# Reading a nanobody interface, swap by swap

The target is a helix-turn-helix protein from Comamonas, or possibly one domain of it: MIETPFQKHSDTSRSAAEAIADVAHTFKAKVLDAIQKAGVHGMTDEECARQLLLDPNTQRPRRVKLVEEKLVVDSGQRRKTLGGRNAIVWVSAQFKGNA

The starting binder is a 126-residue nanobody: EVQLVESGGGLVQAGDSLRLSCTASGRTLSGYPVAWFRQAPGKEREFVSVIIIAFGNTDYADSVRGRFSISADSAKNTVYLQMNSLKPEDTAVYYCAVVDLVYYDYSDDDVLDYHWGQGTQVTVSS

Co-folded model of the target and the binder:
């Protein structure tokens, strides 16, 4: 059996990347849950971030990923942000009509 | 721009406790992962603990699980690391960091964007 070189074993059982990946999945799951609970009325990104107490830079990329995964879709509705801009109203894919 | 200031480090004996603080300005911590890392002399910086203040989720490196506890006071924009049953092996510079997830897309090759504090020295004598 050949002995390994210096530093072959990490003394930690988790890397920073693993710990952050687990935490990042929590953000995505919370965003999905909030949008699902909003039903047919849906949520804008601003409404979702405010409800979850998230920074927009944390909330929005989670919603982008959920759209890529086809779990969240554009409802076709728009709602105004507090700043007066129209924002997409997002809904869970289950609330968009079946074709 | 976020600024992070760690405090509470010092020289203690094995078995003692210390509480580190990390106070932020320029950014509200509640919507980000906030982590503690440490770097012992001659070693790579290693993960210690992480918290999501908004949800109360925490995690720990196995080497500190059960001995260390991470917490926060969102009104003070501050994260704490309570370190109990300290060992000489815990001797390190302890850093807090804010993790910006704006570009994190859940791929295996994602680059994490850390914003680091200056660090606080913890020395545990036997």
């Amino acid at each position: 059996m050949i002995e390994t070189p210096f530093q072959k074993h990490s003394d930690t059982s988790r890397s920073a990347a693993e710990a952050i990946a687990d935490v990042a999945h929590t953000f995505k799951a919370k965003v999905l849950d909030a949008i699902q609970k909003a039903g047919v009325h849906g949520m804008t990104d601003e409404e979702c971030a405010r409800q979850l107490l998230l920074d927009p830079n944390t909330q929005r990329p989670r919603r982008v990923k959920l759209v890529e995964e086809k779990l969240v879709v554009d409802s076709g509705q728009r709602r105004k942000t507090l700043g007066g801009r129209n924002a997409i109203v997002w809904v869970s894919a289950q609330f968009k009509g079946n074709a | 721009e976020v600024q992070l200031v760690e405090s509470g480090g010092g020289l203690v004996q094995a078995g003692d406790s210390l509480r580190l603080s990390c106070t932020a300005s320029g950014r509200t911590l509640s919507g980000y992962p906030v982590a503690w890392f440490r770097q012992a002399p001659g070693k790579e910086r290693e993960f210690v603990s992480v918290i999501i203040i908004a949800f109360g989720n925490t995690d720990y490196a196995d080497s500190v699980r059960g001995r260390f506890s991470i917490s926060a006071d969102s009104a003070k924009n501050t994260v704490y690391l309570q370190m109990n049953s300290l060992k000489p092996e815990d001797t390190a510079v302890y850093y807090c960091a804010v993790v910006d997830l704006v570009y994190y897309d859940y791929s295996d090759d994602d680059v994490l964007d850390y914003h680091w504090g200056q660090g606080t020295q913890v020395t545990v004598s036997s």

The site includes a helical stretch of the target bearing A16, I20, D22, V23 and F27, a loop containing L53, L54 and D55, and a further helix bearing P61, R62 and K65. The nanobody meets it with its framework and its binding loops, CDR1, CDR2 and CDR3. Numbering runs sequentially along each chain rather than by an antibody scheme.

However plausible they look, all the structures and binding effects here are computed, not measured. Each variant is built on and compared with the best design so far, the incumbent, and its swaps carry forward only if it takes that place.

## CDR contacts across the site

When V102A is applied, predicted binding stays about the same. In CDR3, V102 rests against target N57, while the smaller alanine only grazes target N57 and P61. The valine's contact seems to add little, and the starting design remains the incumbent.

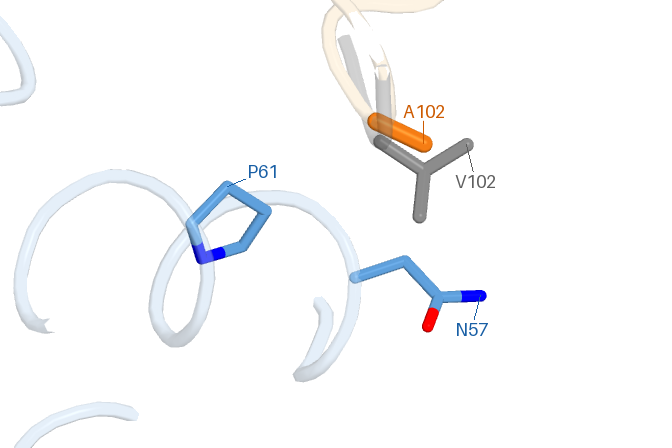
V102A beside target N57 and P61, with the old side chain gray, the new one orange and the target's residues blue. Each close-up shows one of several predicted models, with close polar atoms joined by dashes; only those that persist from model to model count as bonds in the text.

Should G31L+I52A+D59W be adopted, the target is expected to be held more tightly. In CDR1, G31 offers just a backbone hydrogen bond to target T58, whereas leucine lies along target L53, L54 and D55 and bonds backbone to backbone with D55. In CDR2, A52 keeps target F27 but gives up V23 and T26. W59 covers both, along with target D22, trading a salt bridge to target R14 for relief from a like-charge pairing with D22.

Elsewhere, binder F55 gains target L52, while V102, Y104 and Y106 lose contacts. No single swap can be credited from this variant, and all three enter the new incumbent.

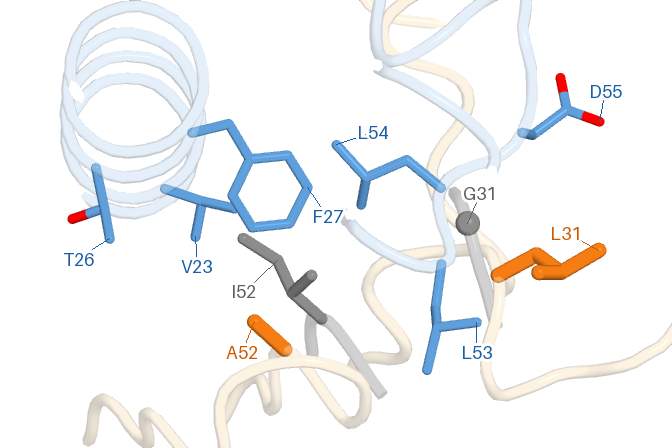
G31L and I52A with target V23, T26, F27, L53, L54 and D55.

Against the incumbent, the predicted outcome for L101Q+Y106R is a large loss. Binder L101 nestles among target A24, F27 and R62, while Y106 by now has no stable partner. The variant cannot be placed reliably on the target. A polar amide in leucine's greasy seat is a plausible cause, though the arginine may contribute.

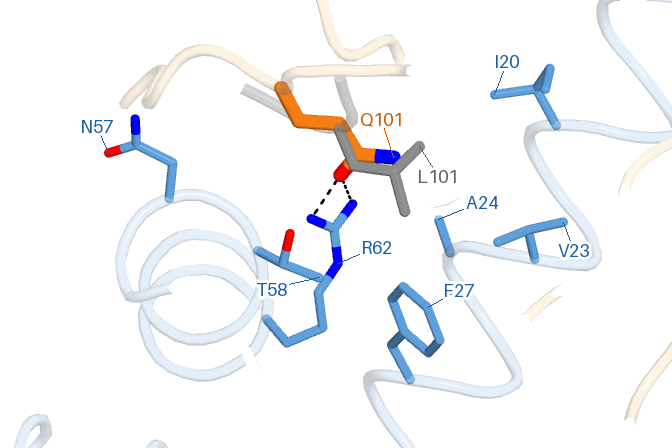
L101Q among target residues including A24, F27 and R62.

Following L31I+A54L, the nanobody is predicted to bind more weakly. Isoleucine at 31 loses target L53 and the backbone bond to D55, and binder Y32 loses its own hydrogen bond to that aspartate. The new leucine at binder position 54 reaches target L53, apparently without compensating. Isoleucine branches close to the backbone and may fit this loop poorly, but either swap could be responsible.

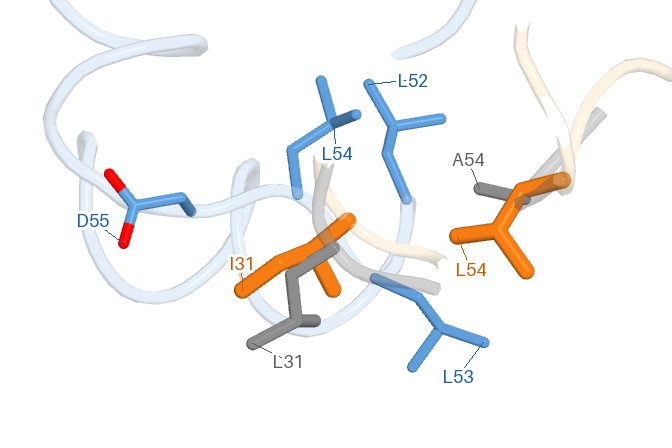
L31I+A54L beside target L52, L53, L54 and D55.

In the modelling, W59D appears to compromise binding. Restoring aspartate recovers the salt bridge to target R14, but sacrifices tryptophan's cover of target D22, V23 and T26 and returns a negative charge to the vicinity of D22. The binder also shifts. This lone reversal suggests that the ring's broad contact is worth more than the salt bridge.

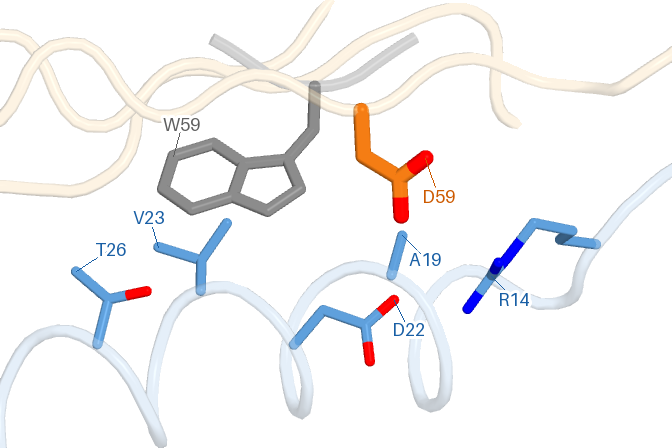
W59D with target R14, A19, D22, V23 and T26.

With Y104W+Y106L+D110T in place, the binder is expected to engage the target less readily. Binder Y104 touches target P61 and K65, but the bulkier tryptophan keeps only P61, and binder L101 slips off target A24. Positions 106 and 110 make no lasting contact before or after. Extra bulk at 104 seems to buy nothing in this combination.

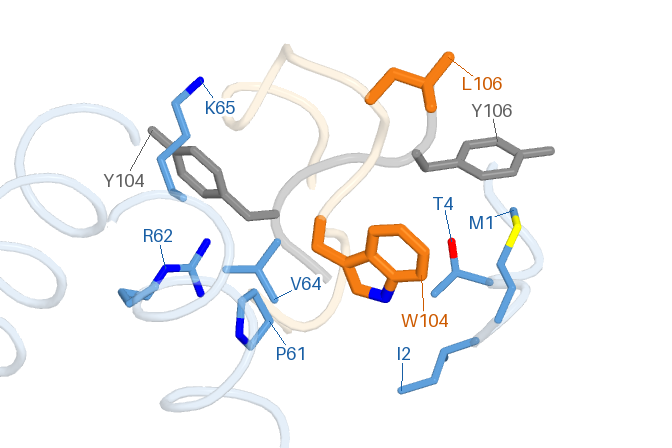
Y104W and Y106L with target residues including P61, R62, V64 and K65.

## CDR2 and the surface around target V23

When W59M is applied, predicted binding weakens sharply. Methionine retains target D22 but lets go of V23 and T26, and the binder moves. Hydrophobicity alone seems insufficient here, perhaps because a flexible chain cannot replace a broad, flat ring. The contacts do not explain why methionine fares worse than aspartate.

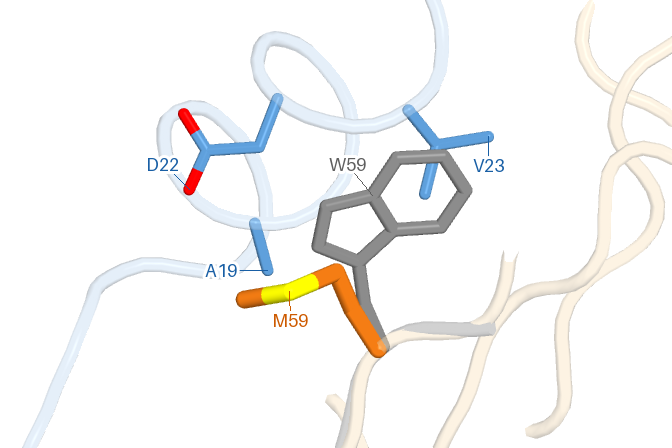
W59M near target A19, D22 and V23, with the old binder laid onto the new pose.

Should A52Q be adopted, the modelled hold on the target becomes far weaker. Alanine touches target F27, while glutamine also reaches T26 and the binder settles differently. Added contact need not help: a longer, polar side chain may crowd a surface that binder W59 already covers.

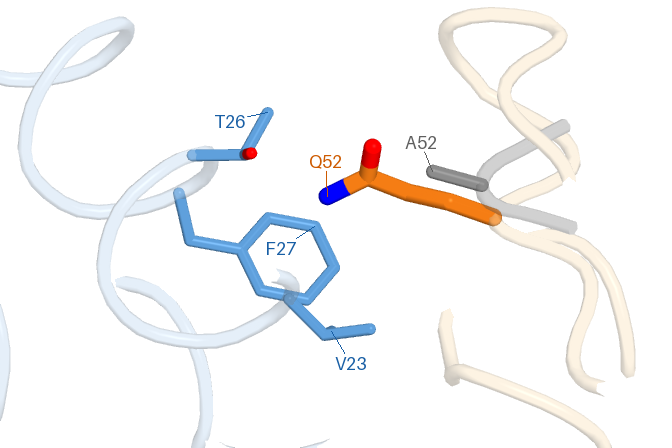
A52Q beside target V23, T26 and F27.

## CDR3 and the target's helices

Relative to the incumbent, the computed outcome for L31M+L101Y+S107N is a loss. Methionine preserves the backbone bond to target D55 but misses L53. Tyrosine at 101 keeps target F27, exchanges A24 and R62 for I20 and T58, and loses the backbone bond to R62 in a shifted pose. Position 107 stays unengaged. Either leucine may fit better than its replacement, but their effects cannot be separated.

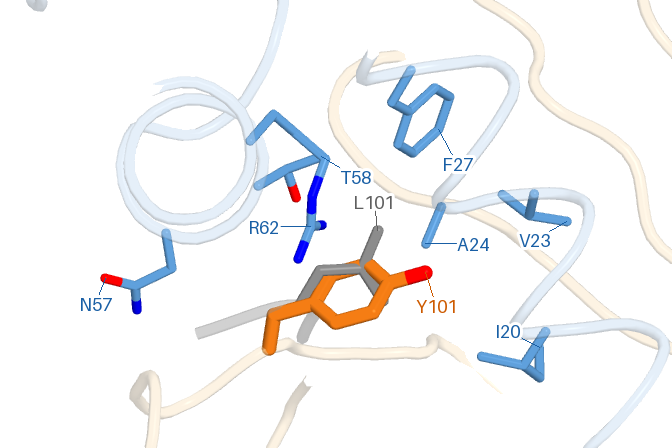
L101Y among target residues including I20, A24, F27, T58 and R62.

Following Y106I, the nanobody is predicted to bind more strongly. Where tyrosine has no consistent contact, isoleucine settles against target I20 and A21. A compact hydrophobic side chain seems well matched to this small nonpolar patch, putting an idle position to work. I106 joins the incumbent.

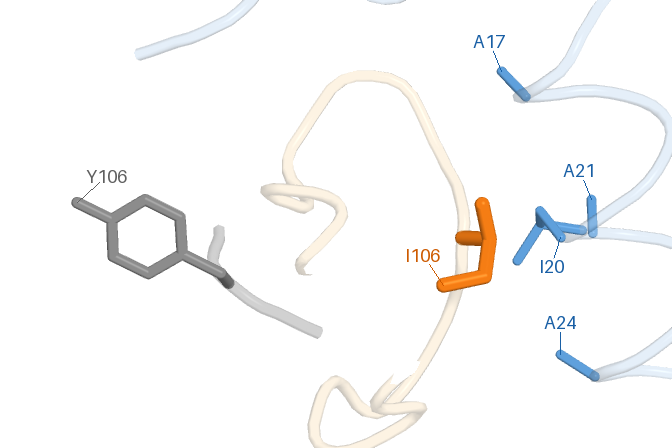
Y106I near target A17, I20, A21 and A24, with the old binder laid onto the new pose.

By the calculations, L101I+Y104F+Y114R appears to compromise binding severely. In the incumbent, L101 lies against target A24 and F27, Y104 meets target P61 and V64, and Y114 skims target A16 and I20. The variant has no dependable pose to compare. Altered branching at 101 or a charge near nonpolar surface could be at fault.

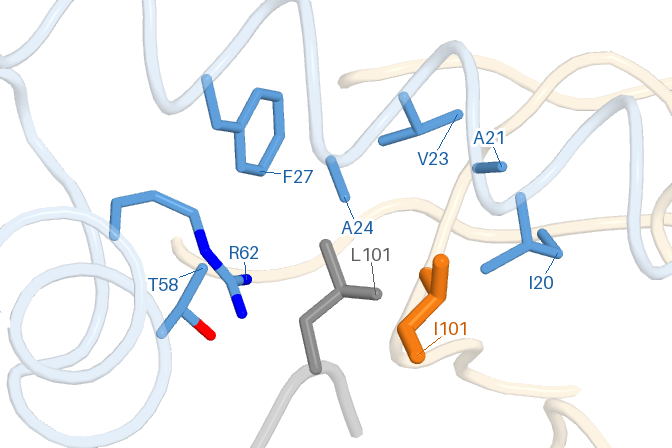
L101I near target A24, F27 and R62, with the variant laid onto the earlier design's pose.

Carrying W59G+Y104F, the binder is expected to engage the target far less readily. Glycine abandons target D22 and scarcely reaches V23. Phenylalanine at 104 leaves target P61 and V64 for A21, A24 and H25, and the repositioned binder loses L31's backbone bond to target D55. Removing tryptophan is a likely contributor, given the earlier single swaps at 59.

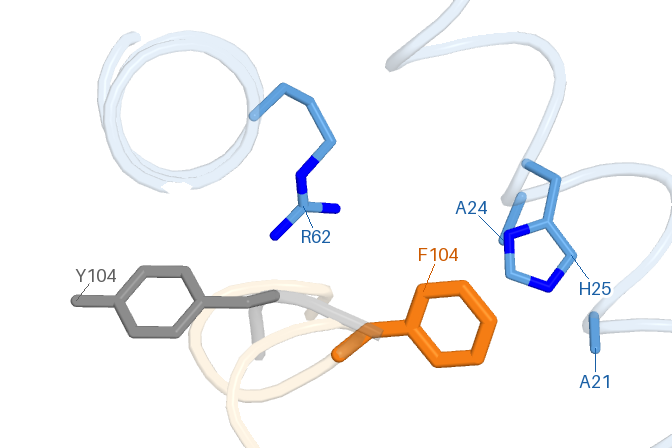
Y104F near target A21, A24, H25 and R62, with the old binder laid onto the new pose.

When P33Q+L101Q+Y104V is applied, predicted binding falls steeply. Binder P33 normally sits on target V23 and F27, and L101 also meets that phenylalanine. No trustworthy arrangement emerges for the variant. Polar amides probably suit this hydrophobic patch badly, although shortening 104 may also cost its contact with target P61 and V64.

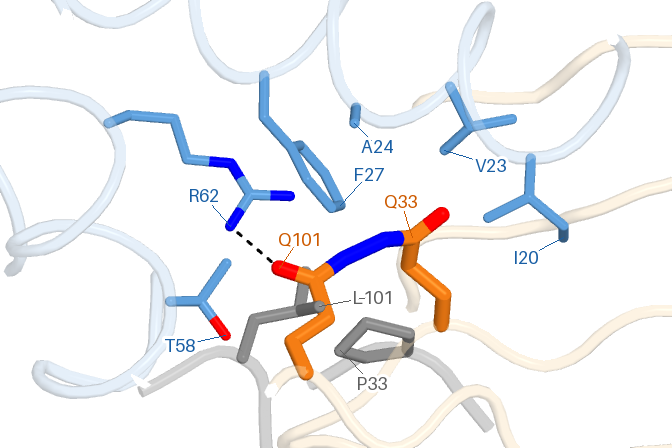
L101Q and P33Q among target residues including V23, A24, F27 and R62.

## CDR1 and the target's loop

Should L31D be adopted, the target is expected to be held more weakly. Aspartate keeps the backbone bond to target D55 but loses L53 and L54, and it brings a negative charge near D55. Since the bond survives, this single swap suggests that leucine's nonpolar side chain has value of its own.

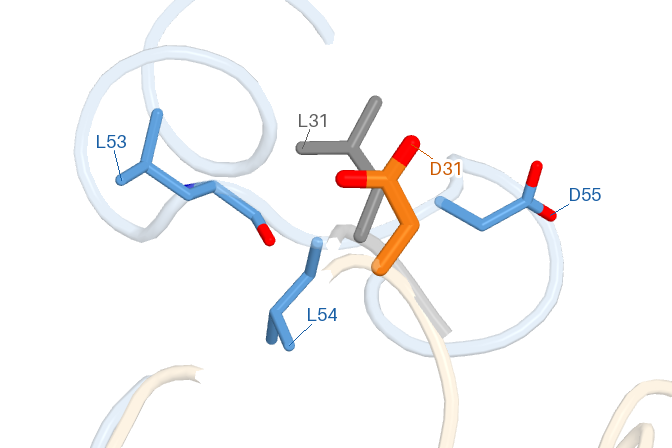
L31D beside target L53, L54 and D55.

Set against the incumbent, the predicted outcome for L31G+Y104D+I106D is a loss. Glycine makes backbone bonds to target D55 and T58 but has no side chain for the loop's leucines. The aspartates find no stable partners, giving up target P61 and V64 at 104 and target I20 and A21 at 106, and the binder shifts. Each swap removes hydrophobic contact, so the cost may be shared.

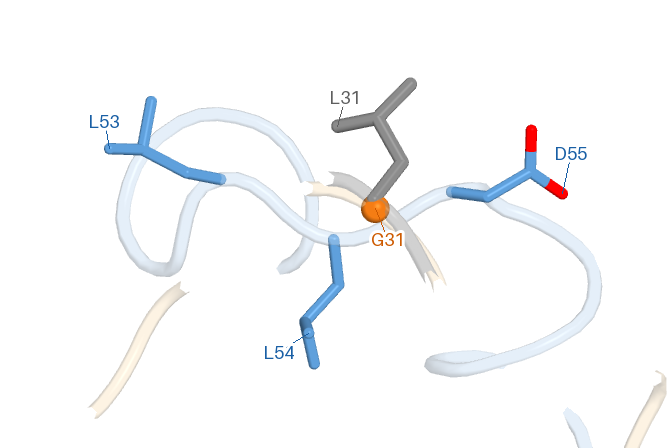
L31G near target L53, L54 and D55, with the old binder laid onto the new pose.

## The flanks near target D22 and P61

Following W59D+I106Y+Y114D, the nanobody is predicted to bind far more weakly. The swaps remove the tryptophan on target D22 and V23 and the isoleucine on target I20 and A21, and put a charge where Y114 brushes target A16 and I20. No reliable complex results. The first two swaps each restore a less favored residue, leaving the role of Y114D unclear.

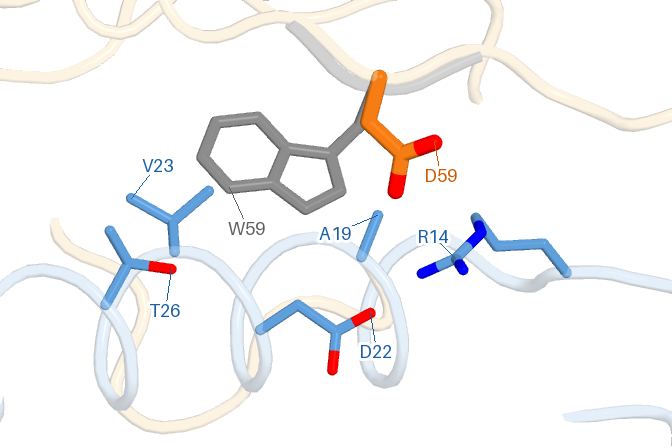
W59D near target R14, D22, V23 and T26, with the variant laid onto the earlier design's pose.

As modelled, W59Y+Y103W+Y104S appears to compromise binding badly. Tyrosine at 59 still meets target D22 and V23. However, W103 loses the backbone bond to target R62 and only grazes P61, serine at 104 gives up target P61 and V64, and the pose changes. The lost contacts point toward CDR3, without showing that tyrosine can stand in at 59.

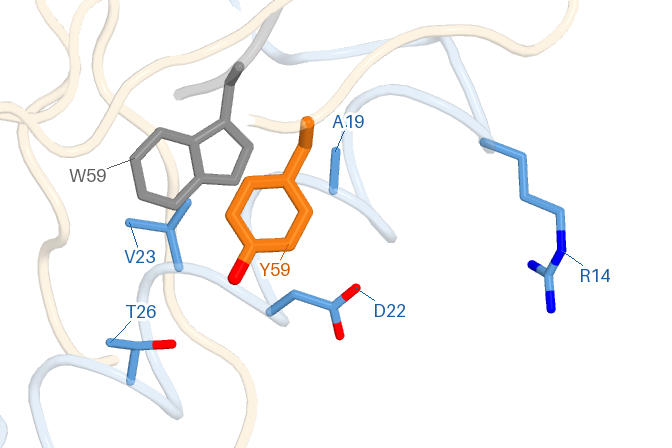
W59Y with target R14, A19, D22, V23 and T26.

With S30I+Y104L in place, the binder is expected to engage the target more readily. Position 30 makes only glancing contact with target L53 as either residue. Leucine at 104 keeps target P61 and V64 and adds K65, whose long side chain is hydrocarbon beneath its charged tip. That makes 104 the more visible explanation, though neither swap is tested alone. Both enter the incumbent.

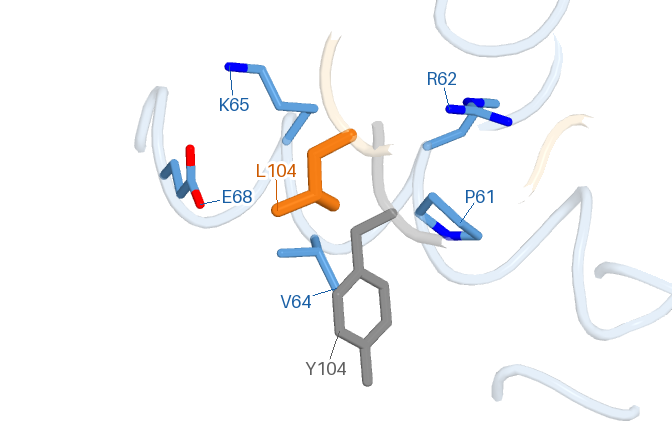
Y104L beside target P61, R62, V64, K65 and E68.

## The whole interface

The best design overall carries S30I+G31L+I52A+D59W+Y104L+Y106I. It is predicted to bind far better than the start, with a confidently modelled interface.

Its sequence is: EVQLVESGGGLVQAGDSLRLSCTASGRTLILYPVAWFRQAPGKEREFVSVIAIAFGNTWYADSVRGRFSISADSAKNTVYLQMNSLKPEDTAVYYCAVVDLVYLDISDDDVLDYHWGQGTQVTVSS

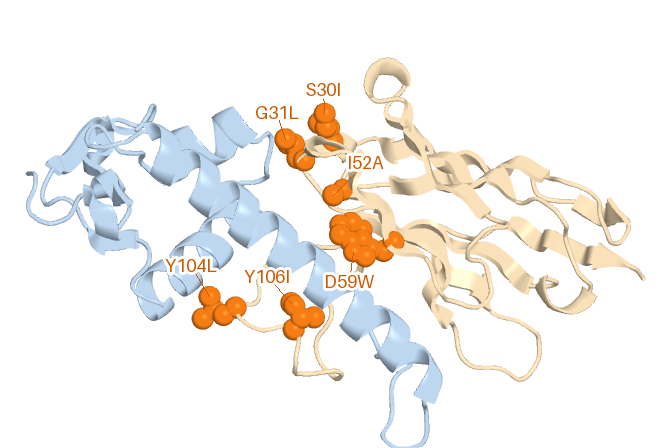
The whole final complex, with the target pale blue, the binder pale orange and the side chains that differ from the start as orange spheres.

The predictions favor a binder that covers this target's nonpolar patches with side chains of matching shape. At the center, binder P33, A52, F55 and L101 gather around target F27. Framework F37 and F47 rest on target A16, though no swap tests them. The clearest preferences, each backed by a single swap, are a broad tryptophan at 59 over target D22, V23 and T26, a leucine at 31 along target L53 and L54, and a compact isoleucine at 106 against target I20 and A21. Leucine at 104 appears to suit target P61, V64 and K65, although it shares its evidence with binder I30.

Polar contacts complete the modelled fit. Binder Y32 and the backbone of L31 hydrogen-bond to target D55, the backbones of L101 and Y103 bond to target R62, and binder D105 forms a salt bridge with target K65.

The predictions argue against aspartate at 31 or 59, methionine at 59 and glutamine at 52. They also favor leaving L101 alone, since every variant that replaces it fares worse, albeit always alongside other swaps. A larger or greasier side chain is no guarantee of a predicted gain, and the favored ones reach a nearby patch while leaving the binder's pose intact.